The target is the small subunit of nitrite reductase (NAD(P)H) from Pseudomonadota.

Target sequence: MTEWVKVCSKSELPDDSGVGALVHGHQIALFYQAELDRVFAIDNHDPVMDANVICHGIIGDLKGQWVVASPLLKQHYNLETGQCLEKSELRLRVWPVRVCQDQIEVQWAGA

Starting nanobody sequence: QVQLQESGGGLVQAGGSLRLSCAASGTLFNILLEGWYRQAPGKEREFVAAIFRDGFTVYADSVKGRFTISRDNAKNTVYLQMNSLKPEDTAVYYCAVEKPTRRGAYTDEYWGQGTQVTVSS

Predicted starting complex, target first:
């Protein structure tokens, strides 16, 4: 069963950095990109660092892809697919996200 | 431009403690994170600890429970408290700061010159 889970208000998302949210025991990083007026949801765990640090990364456009740069070790993950640009074997989970009446909701598929 | 000066290194016996300091000067706004790295002879530089803008901290597995990173914003200084030191902790310790660039998903990195920590058995 899929469900939309409220995680935070849109006003709680800083423009240049992310927010970590806990959804059914999983840590999700949320980013707001103001030029696109768009929210992204991606796994907060960086497998290279083995730490929940993605929400502390910075986002940017690399050759038409919006990516997040993991802090410290600087892997870049595509915010729409989760694909790591530097290490083709690595992919972070991404979630559908929507804004309803200033609330950010993430679509959770039950596991 | 950020300038970093480490201090507090030295010689200590195994089981002992040291406190490293990293004083920052220059253009200090918009810092993303501040961290410590170390490099032993013949080895690659490795991550030790970092503290983020919001105070969140991350540690390498090899130092968890023994090292503590902290920050004094009034003094623009980051500390690394190193307890229960082991000979394996012997290395040059480097302080680093990352700042976001204007565009793209890249950062500018600023590094200190390093301070030697030697742990004798």
């Amino acid at each position: 069963m899929t469900e939309w889970v409220k995680v935070c208000s849109k006003s709680e998302l800083p423009d240049d950095s992310g927010v970590g949210a806990l959804v059914h025991g999983h840590q999700i990083a949320l980013f707001y990109q103001a030029e696109l007026d768009r929210v992204f949801a991606i796994d907060n765990h960086d497998p290279v660092m083995d730490a929940n640090v993605i929400c502390h990364g910075i986002i940017g456009d690399l050759k038409g892809q919006w990516v997040v740069a993991s802090p410290l070790l600087k892997q870049h993950y595509n915010l729409e697919t989760g694909q790591c640009l530097e290490k083709s074997e690595l992919r972070l989970r991404v979630w559908p996200v929507r804004v309803c009446q200033d609330q950010i909701e993430v679509q959770w598929a039950g596991a | 431009q950020v300038q970093l000066q480490e201090s507090g290194g030295g010689l200590v016996q195994a089981g002992g403690s040291l406190r490293l300091s990293c004083a920052a000067s220059g253009t200090l706004f918009n810092i993303l994170l501040e961290g410590w790295y170390r490099q032993a002879p013949g080895k690659e530089r490795e991550f030790v600890a970092a503290i983020f803008r919001d105070g969140f901290t991350v540690y390498a597995d090899s130092v968890k429970g023994r090292f503590t990173i902290s920050r004094d914003n009034a003094k623009n200084t980051v500390y690394l408290q190193m307890n229960s030191l082991k000979p394996e902790d012997t290395a040059v310790y480097y302080c680093a700061v990352e700042k976001p660039t204007r565009r793209g998903a890249y950062t500018d990195e600023y590094w200190g010159q390093g301070t030697q920590v030697t742990v004798s058995s």

Every structure and binding effect described here is computed, not measured.

What happens when the binder's CDR3 takes the mutations glycine 104 to proline and glutamate 109 to arginine?

Prediction: Affinity is expected to be enhanced, and this variant becomes the template, the design on which further mutations are made. Pro104 rests on target Gly60. Arg109 trades a salt bridge with target Lys74 for a hydrogen bond to the target's Leu72 backbone, while binder Thr107 gains a backbone hydrogen bond with that lysine. These gains may outweigh having two positive charges close together.

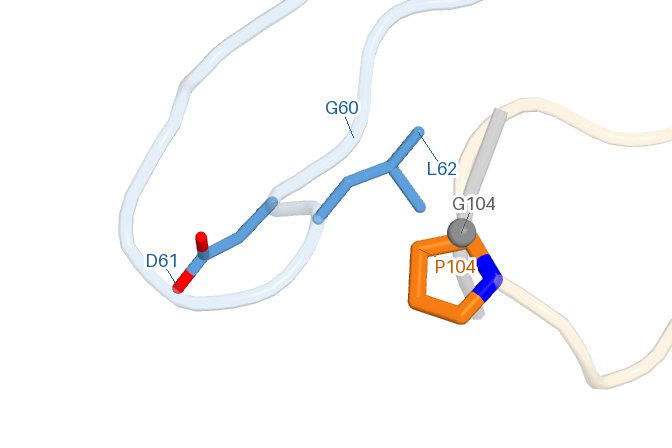
Glycine 104 to proline, with the old residue gray, the new one orange, and target Gly60, Asp61 and Leu62 blue. These views use one predicted model apiece and draw its polar contacts as dashes; only those that persist from model to model count as bonds in the text.

How does the template respond to phenylalanine 29 to serine in CDR1 and alanine 105 to proline in CDR3?

Prediction: The pair is predicted to impair binding severely. Position 29 makes no lasting contact either way. Pro105 keeps the backbone hydrogen bond to target His76, but neighboring Tyr106 loses its hold on target Leu62 and His76.

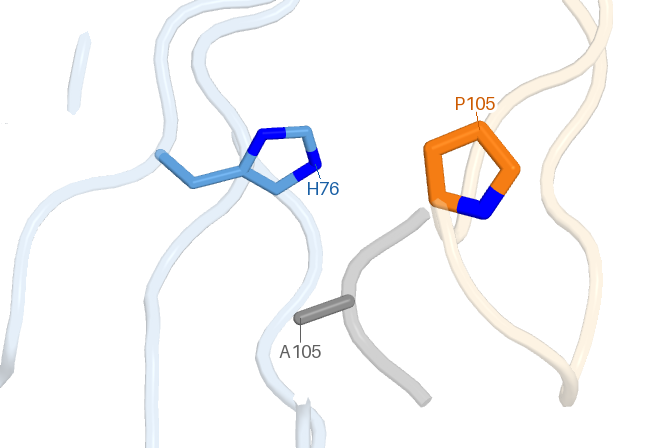
Alanine 105 to proline near target His76, with the old binder overlaid on the new pose.

What about leucine 33 to phenylalanine in CDR1, phenylalanine 56 to tryptophan in CDR2 and proline 104 to alanine?

Prediction: This variant is inferior by the score. All three positions keep their partners, and Phe33 also reaches target Pro71, so the contacts do not explain the decline.

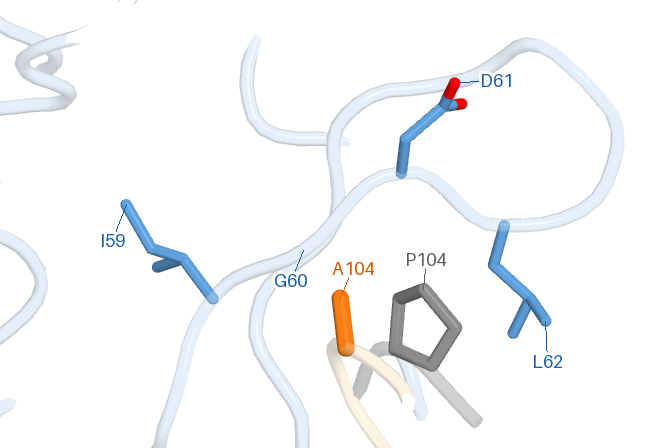
Proline 104 to alanine beside target Ile59 through Leu62.

Suppose CDR2 takes phenylalanine 52 to tryptophan, and CDR3 glutamate 98 to isoleucine and threonine 107 to lysine?

Prediction: These mutations are expected to reduce affinity greatly. Trp52 and Lys107 find hydrogen bonds to the target backbone, but binder Pro104 and Tyr106 part from target Gly60 and His76, respectively. Disturbing CDR3 may cost more than the new bonds return.

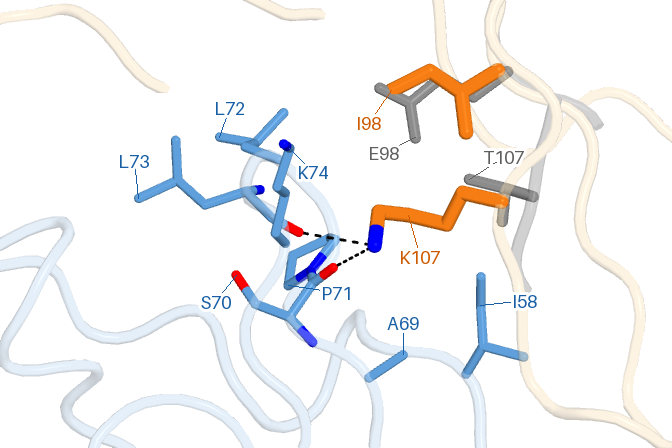
Threonine 107 to lysine and glutamate 98 to isoleucine near target Ile58 and Ala69 through Lys74.

What comes of leucine 32 to phenylalanine in CDR1, with phenylalanine 52 to histidine and valine 58 to isoleucine in CDR2?

Prediction: Computed affinity is about unchanged, and the template stays. Phe32 spreads over target Gly57, Ile58 and Pro71, and His52 bonds to the target's His56 backbone. Losses, including binder Phe47's contact with target Met49, may cancel these gains.

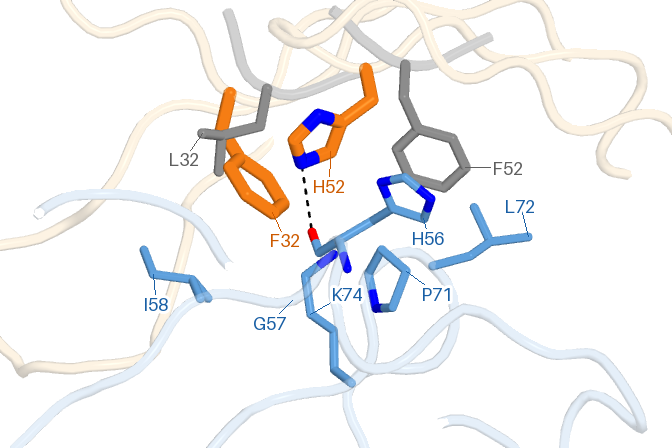
Leucine 32 to phenylalanine and phenylalanine 52 to histidine around target His56, Ile58 and Pro71.

How does CDR3 fare with glutamate 98 to asparagine, proline 104 to lysine and threonine 107 to lysine?

Prediction: The variant is far inferior by the score and cannot be placed reliably on the target. The replaced proline and threonine lay against target Gly60 and Ile58, a nonpolar surface that may suit two lysines poorly.

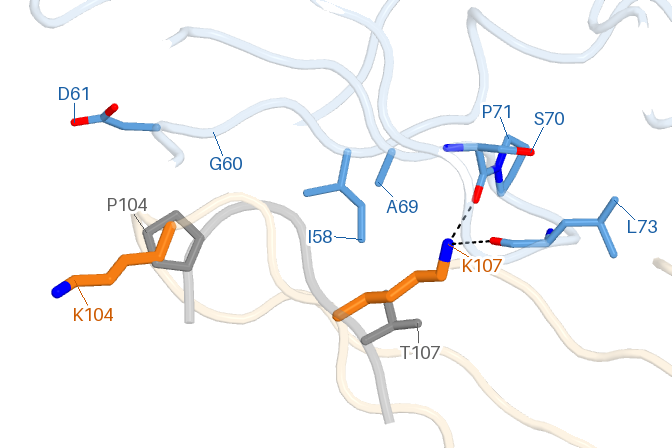
Threonine 107 to lysine and proline 104 to lysine, with target Ile58, Gly60 and Pro71.

What follows from phenylalanine 56 to isoleucine, proline 104 to threonine and tyrosine 106 to leucine?

Prediction: Binding is predicted to be badly impaired, and no trustworthy complex emerges. The template's aromatic rings covered target His56, Leu62 and His76, and smaller aliphatic side chains may not replace them.

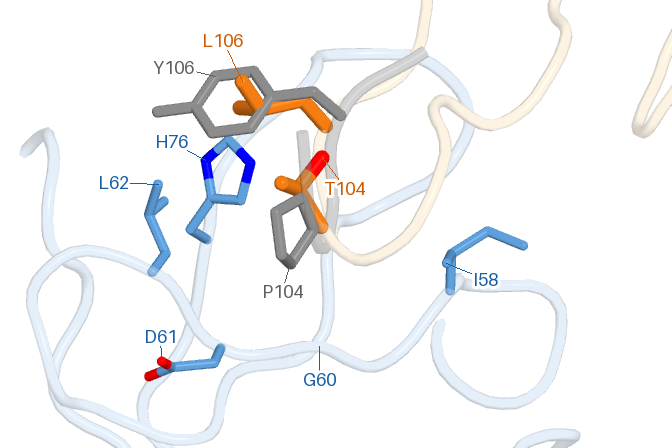
Proline 104 to threonine and tyrosine 106 to leucine, with target Gly60, Leu62 and His76.

And glutamate 34 to methionine in CDR1, with alanine 105 to proline and tyrosine 106 to glutamate?

Prediction: The variant is roughly level by the score and is not adopted. Pro105 exchanges the bond to target His76 for contact with target Ile58 and Gly60, perhaps offsetting the lost tyrosine. Neither Met34 nor Glu106 engages the target consistently.

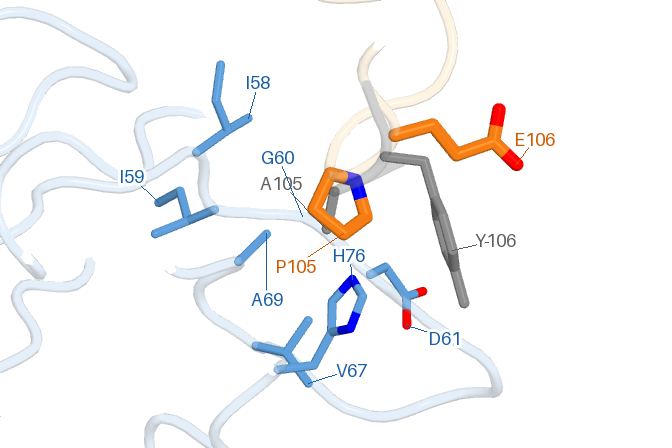
Alanine 105 to proline and tyrosine 106 to glutamate, with target Ile58, Gly60 and His76.

What is the effect of phenylalanine 52 to tryptophan, glutamate 98 to glutamine and arginine 109 to lysine?

Prediction: Affinity is expected to be sharply reduced. Although Trp52 adds contacts, Lys109 lacks arginine's bond to the target's Leu72 backbone, and binder Thr107 loses its backbone bond with target Lys74. Positive charge alone may be insufficient at position 109.

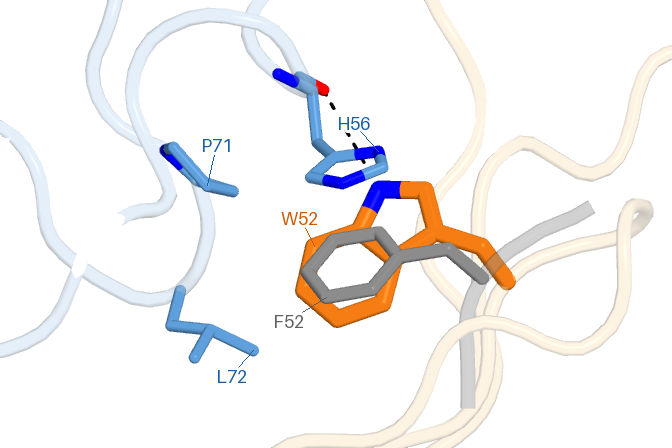
Phenylalanine 52 to tryptophan beside target His56, Pro71 and Leu72.

What if aspartate 54 to serine and phenylalanine 56 to leucine in CDR2 accompany alanine 105 to lysine?

Prediction: They are predicted to impair binding heavily. The old residues met target His56 and His76, but the new arrangement is too uncertain to show which mutation matters.

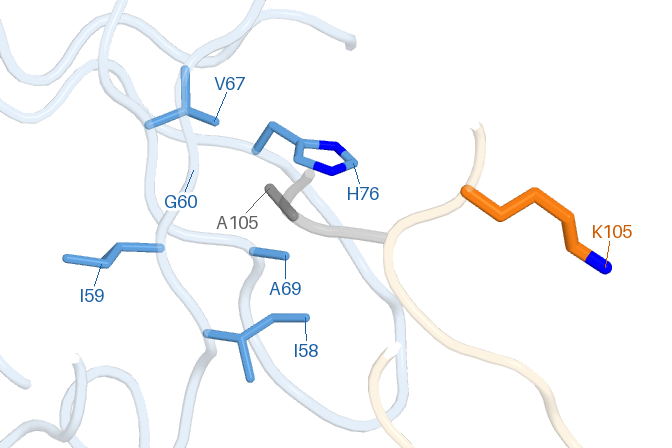
Alanine 105 to lysine near target Ile58, Val67 and His76, with the variant overlaid on the template's pose.

How do alanine 50 to tryptophan and phenylalanine 52 to asparagine in CDR2 combine with glutamate 98 to aspartate?

Prediction: The combination is inferior by the score. Trp50 spans target Val53, His56, Pro71 and Leu72, while Asn52 replaces aromatic packing with a hydrogen bond to that histidine. Binder Phe47 loses target Met49, possibly through crowding.

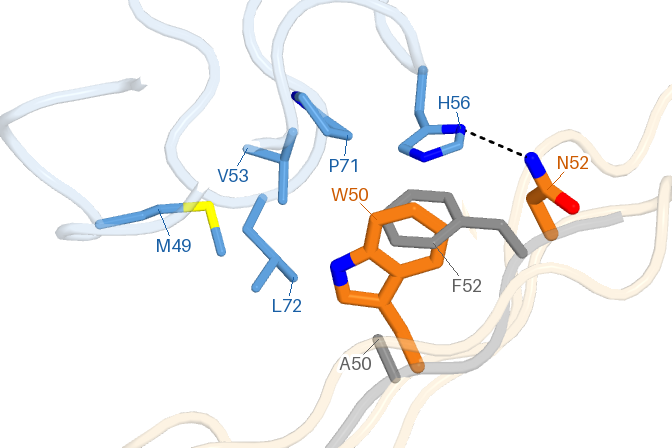
Alanine 50 to tryptophan and phenylalanine 52 to asparagine among target Met49, His56 and Leu72.

What results from pairing leucine 33 to tryptophan with alanine 105 to proline?

Prediction: This is expected to reduce affinity. Trp33 stays on target Leu72, but Pro105 only grazes target Ala69 and His76, and binder Tyr106 leaves target Leu62 and His76. CDR3 appears to sit more loosely.

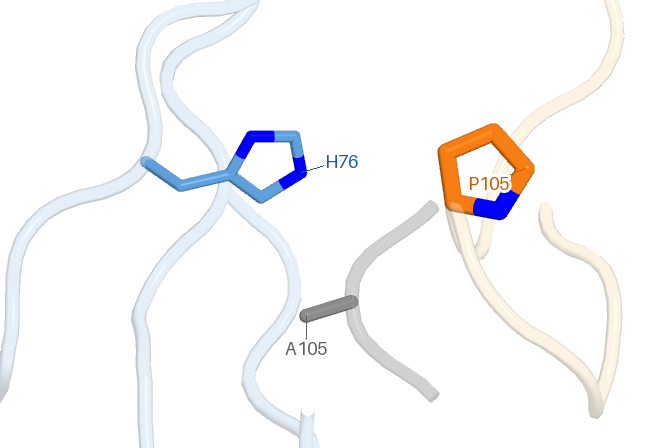
Alanine 105 to proline and target His76, with the old binder superimposed on the new pose.

What about glutamate 34 to methionine, glutamate 98 to aspartate and alanine 105 to proline together?

Prediction: They are predicted to improve binding, and all three enter the template. Asp98 forms a salt bridge with target Lys74, Pro105 settles on target Ile58, Gly60 and Leu62, and Met34 has no stable partner. The aspartate and proline each appeared in inferior variants, so their value seems to depend on the accompanying residues.

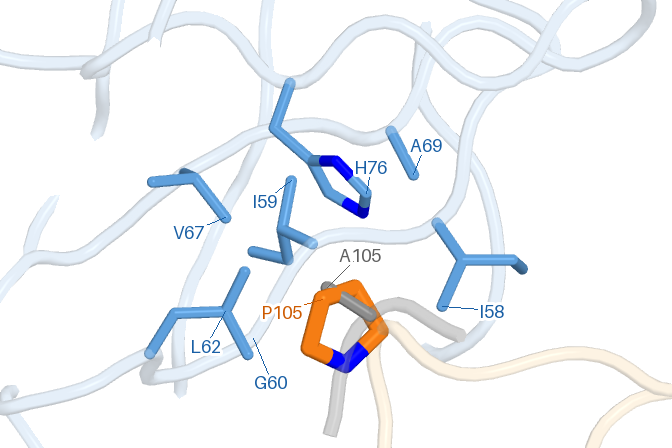
Alanine 105 to proline among target Ile58, Gly60, Leu62 and Val67.

How does this template take leucine 33 to phenylalanine and arginine 109 to isoleucine?

Prediction: The result is inferior by the score. Phe33 meets the same residues as leucine, whereas the Ile109 side chain cannot hydrogen-bond to the target's Leu72 backbone. Binder Asp98 also loses its salt bridge.

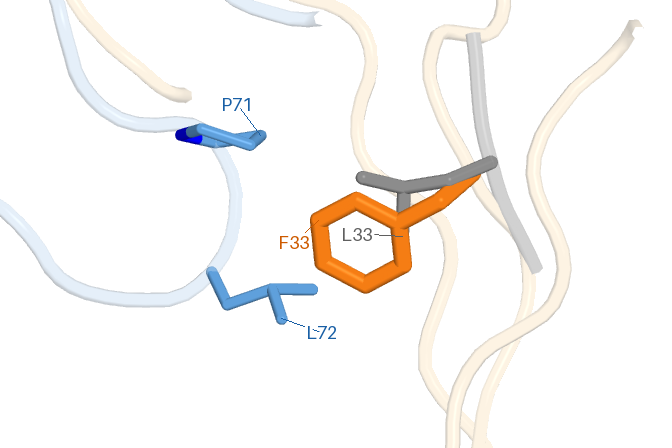
Leucine 33 to phenylalanine beside target Pro71 and Leu72.

What happens with aspartate 98 to glutamate, tyrosine 106 to glutamate and arginine 109 to glutamate?

Prediction: Affinity is expected to be much reduced, although Glu109 pairs with target Lys74 again. Glu106 gives up target Leu62, and binder Phe52 and Asp54 lose contacts too, which may outweigh the favorable charge.

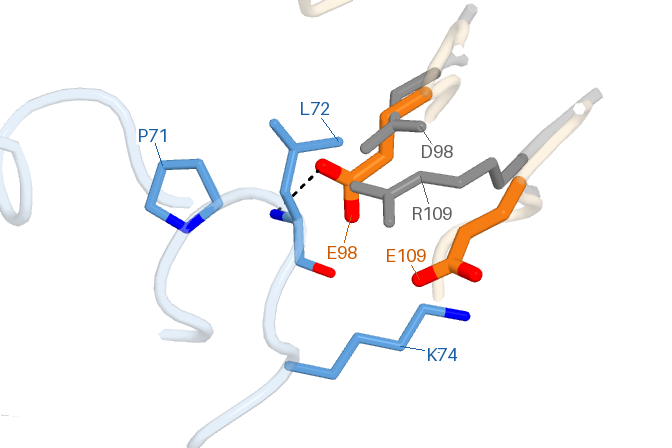
Arginine 109 to glutamate and aspartate 98 to glutamate near target Pro71, Leu72 and Lys74.

Suppose phenylalanine 29 to serine and leucine 33 to tryptophan join arginine 102 to proline in CDR3?

Prediction: This variant is superior by the score and becomes the template. Trp33 keeps contact with target Leu72 and hydrogen-bonds to the target's Pro71 backbone, which leucine's side chain cannot do. Ser29 and Pro102 make no persistent contact, though indirect contributions remain possible.

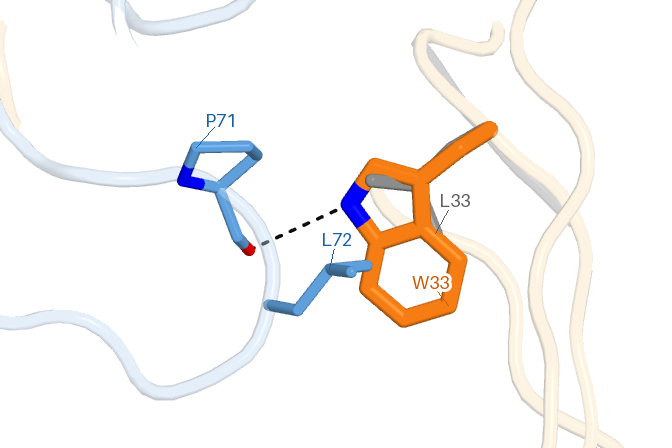
Leucine 33 to tryptophan beside target Pro71 and Leu72.

What comes of leucine 32 to glycine, phenylalanine 56 to leucine and proline 105 to threonine?

Prediction: These are predicted to impair binding greatly. Gly32 loses target Ile58, Leu56 merely brushes target His56, and Thr105 touches only target Ile59 and Gly60. Lost nonpolar contact across all three loops is a likely cause.

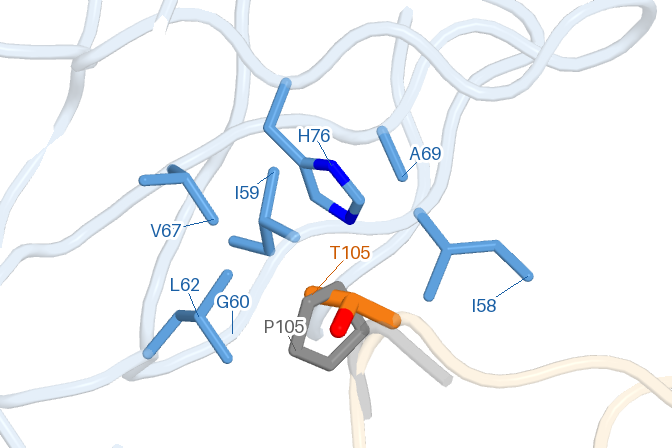
Proline 105 to threonine among target Ile58, Ile59, Gly60 and Leu62.

And leucine 32 to glutamate with phenylalanine 52 to tyrosine?

Prediction: The pair is far inferior by the score, with no dependable placement. Both mutations add polar groups where the template met largely hydrophobic surface, including target Ile58, Val53 and Leu72, and burying them may be costly.

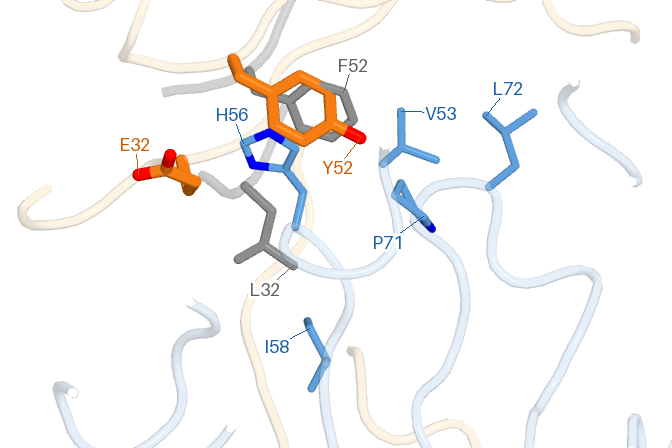
Phenylalanine 52 to tyrosine and leucine 32 to glutamate, with target Val53, His56 and Ile58.

What is the effect of phenylalanine 52 to leucine, aspartate 54 to valine and proline 105 to arginine?

Prediction: They are expected to reduce affinity steeply, and the geometry of the complex is uncertain. Binder Phe52's ring and Asp54's hydrogen bond to target His56 are removed, and arginine probably fits the proline's nonpolar site poorly.

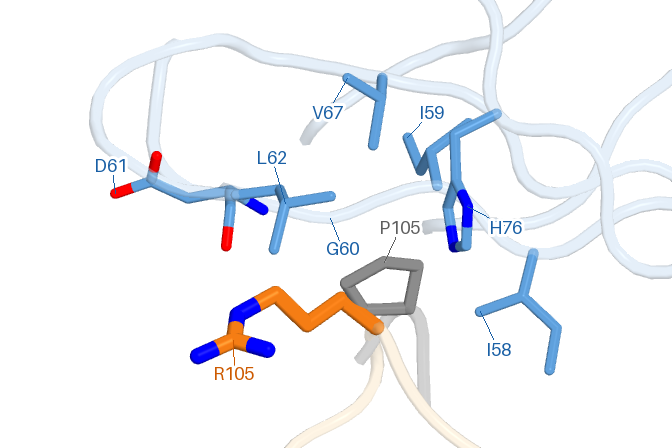
Proline 105 to arginine, with target Ile58, Gly60, Leu62 and Val67.

Which design comes out best overall?

Prediction: The last template is far superior to the start by the score, and its interface is modelled with confidence. Its new residues are Ser29, Trp33, Met34, Asp98, Pro102, Pro104, Pro105 and Arg109.

Final sequence: QVQLQESGGGLVQAGGSLRLSCAASGTLSNILWMGWYRQAPGKEREFVAAIFRDGFTVYADSVKGRFTISRDNAKNTVYLQMNSLKPEDTAVYYCAVDKPTPRPPYTDRYWGQGTQVTVSS

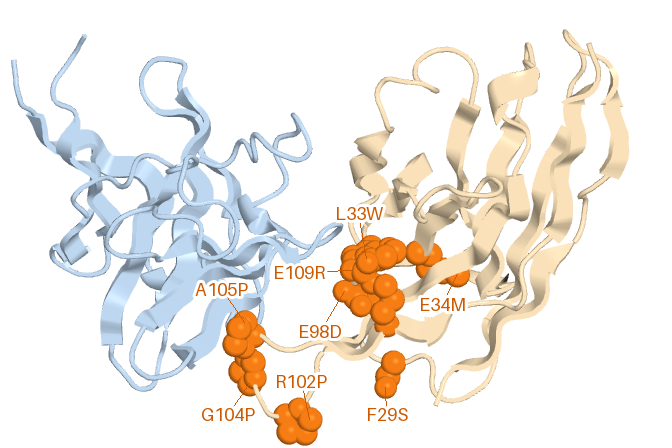
The final complex, with the target pale blue, the binder pale orange and side chains that differ from the start as orange spheres.

What does this target want from a binder?

The predictions favor hydrophobic cover edged with hydrogen bonds to the target backbone. Binder Trp33, Phe47, Ala50, Phe52 and Val58 surround target Leu72, while the donor side chains of binder Trp33, Tyr37 and Arg109 reach the backbone at target Pro71 and Leu72. At target His56, they favor aromatic rings at binder positions 52 and 56 and a hydrogen-bonding Asp54, whose neighbor Arg53 pairs with target Asp16. The target's Ile58, Gly60, Leu62 and Val67 patch suits the nonpolar surfaces of binder Leu32, Pro105 and Tyr106, although the proline sits there only in some combinations.

Because mutations always came in groups, the cautions are inferences. The predictions lean against glycine or glutamate at binder position 32, aliphatic replacements for Phe56, long positive side chains at 104, 105 or 107, and giving up Arg109. Extra contacts or salt bridges alone do not ensure better predicted binding.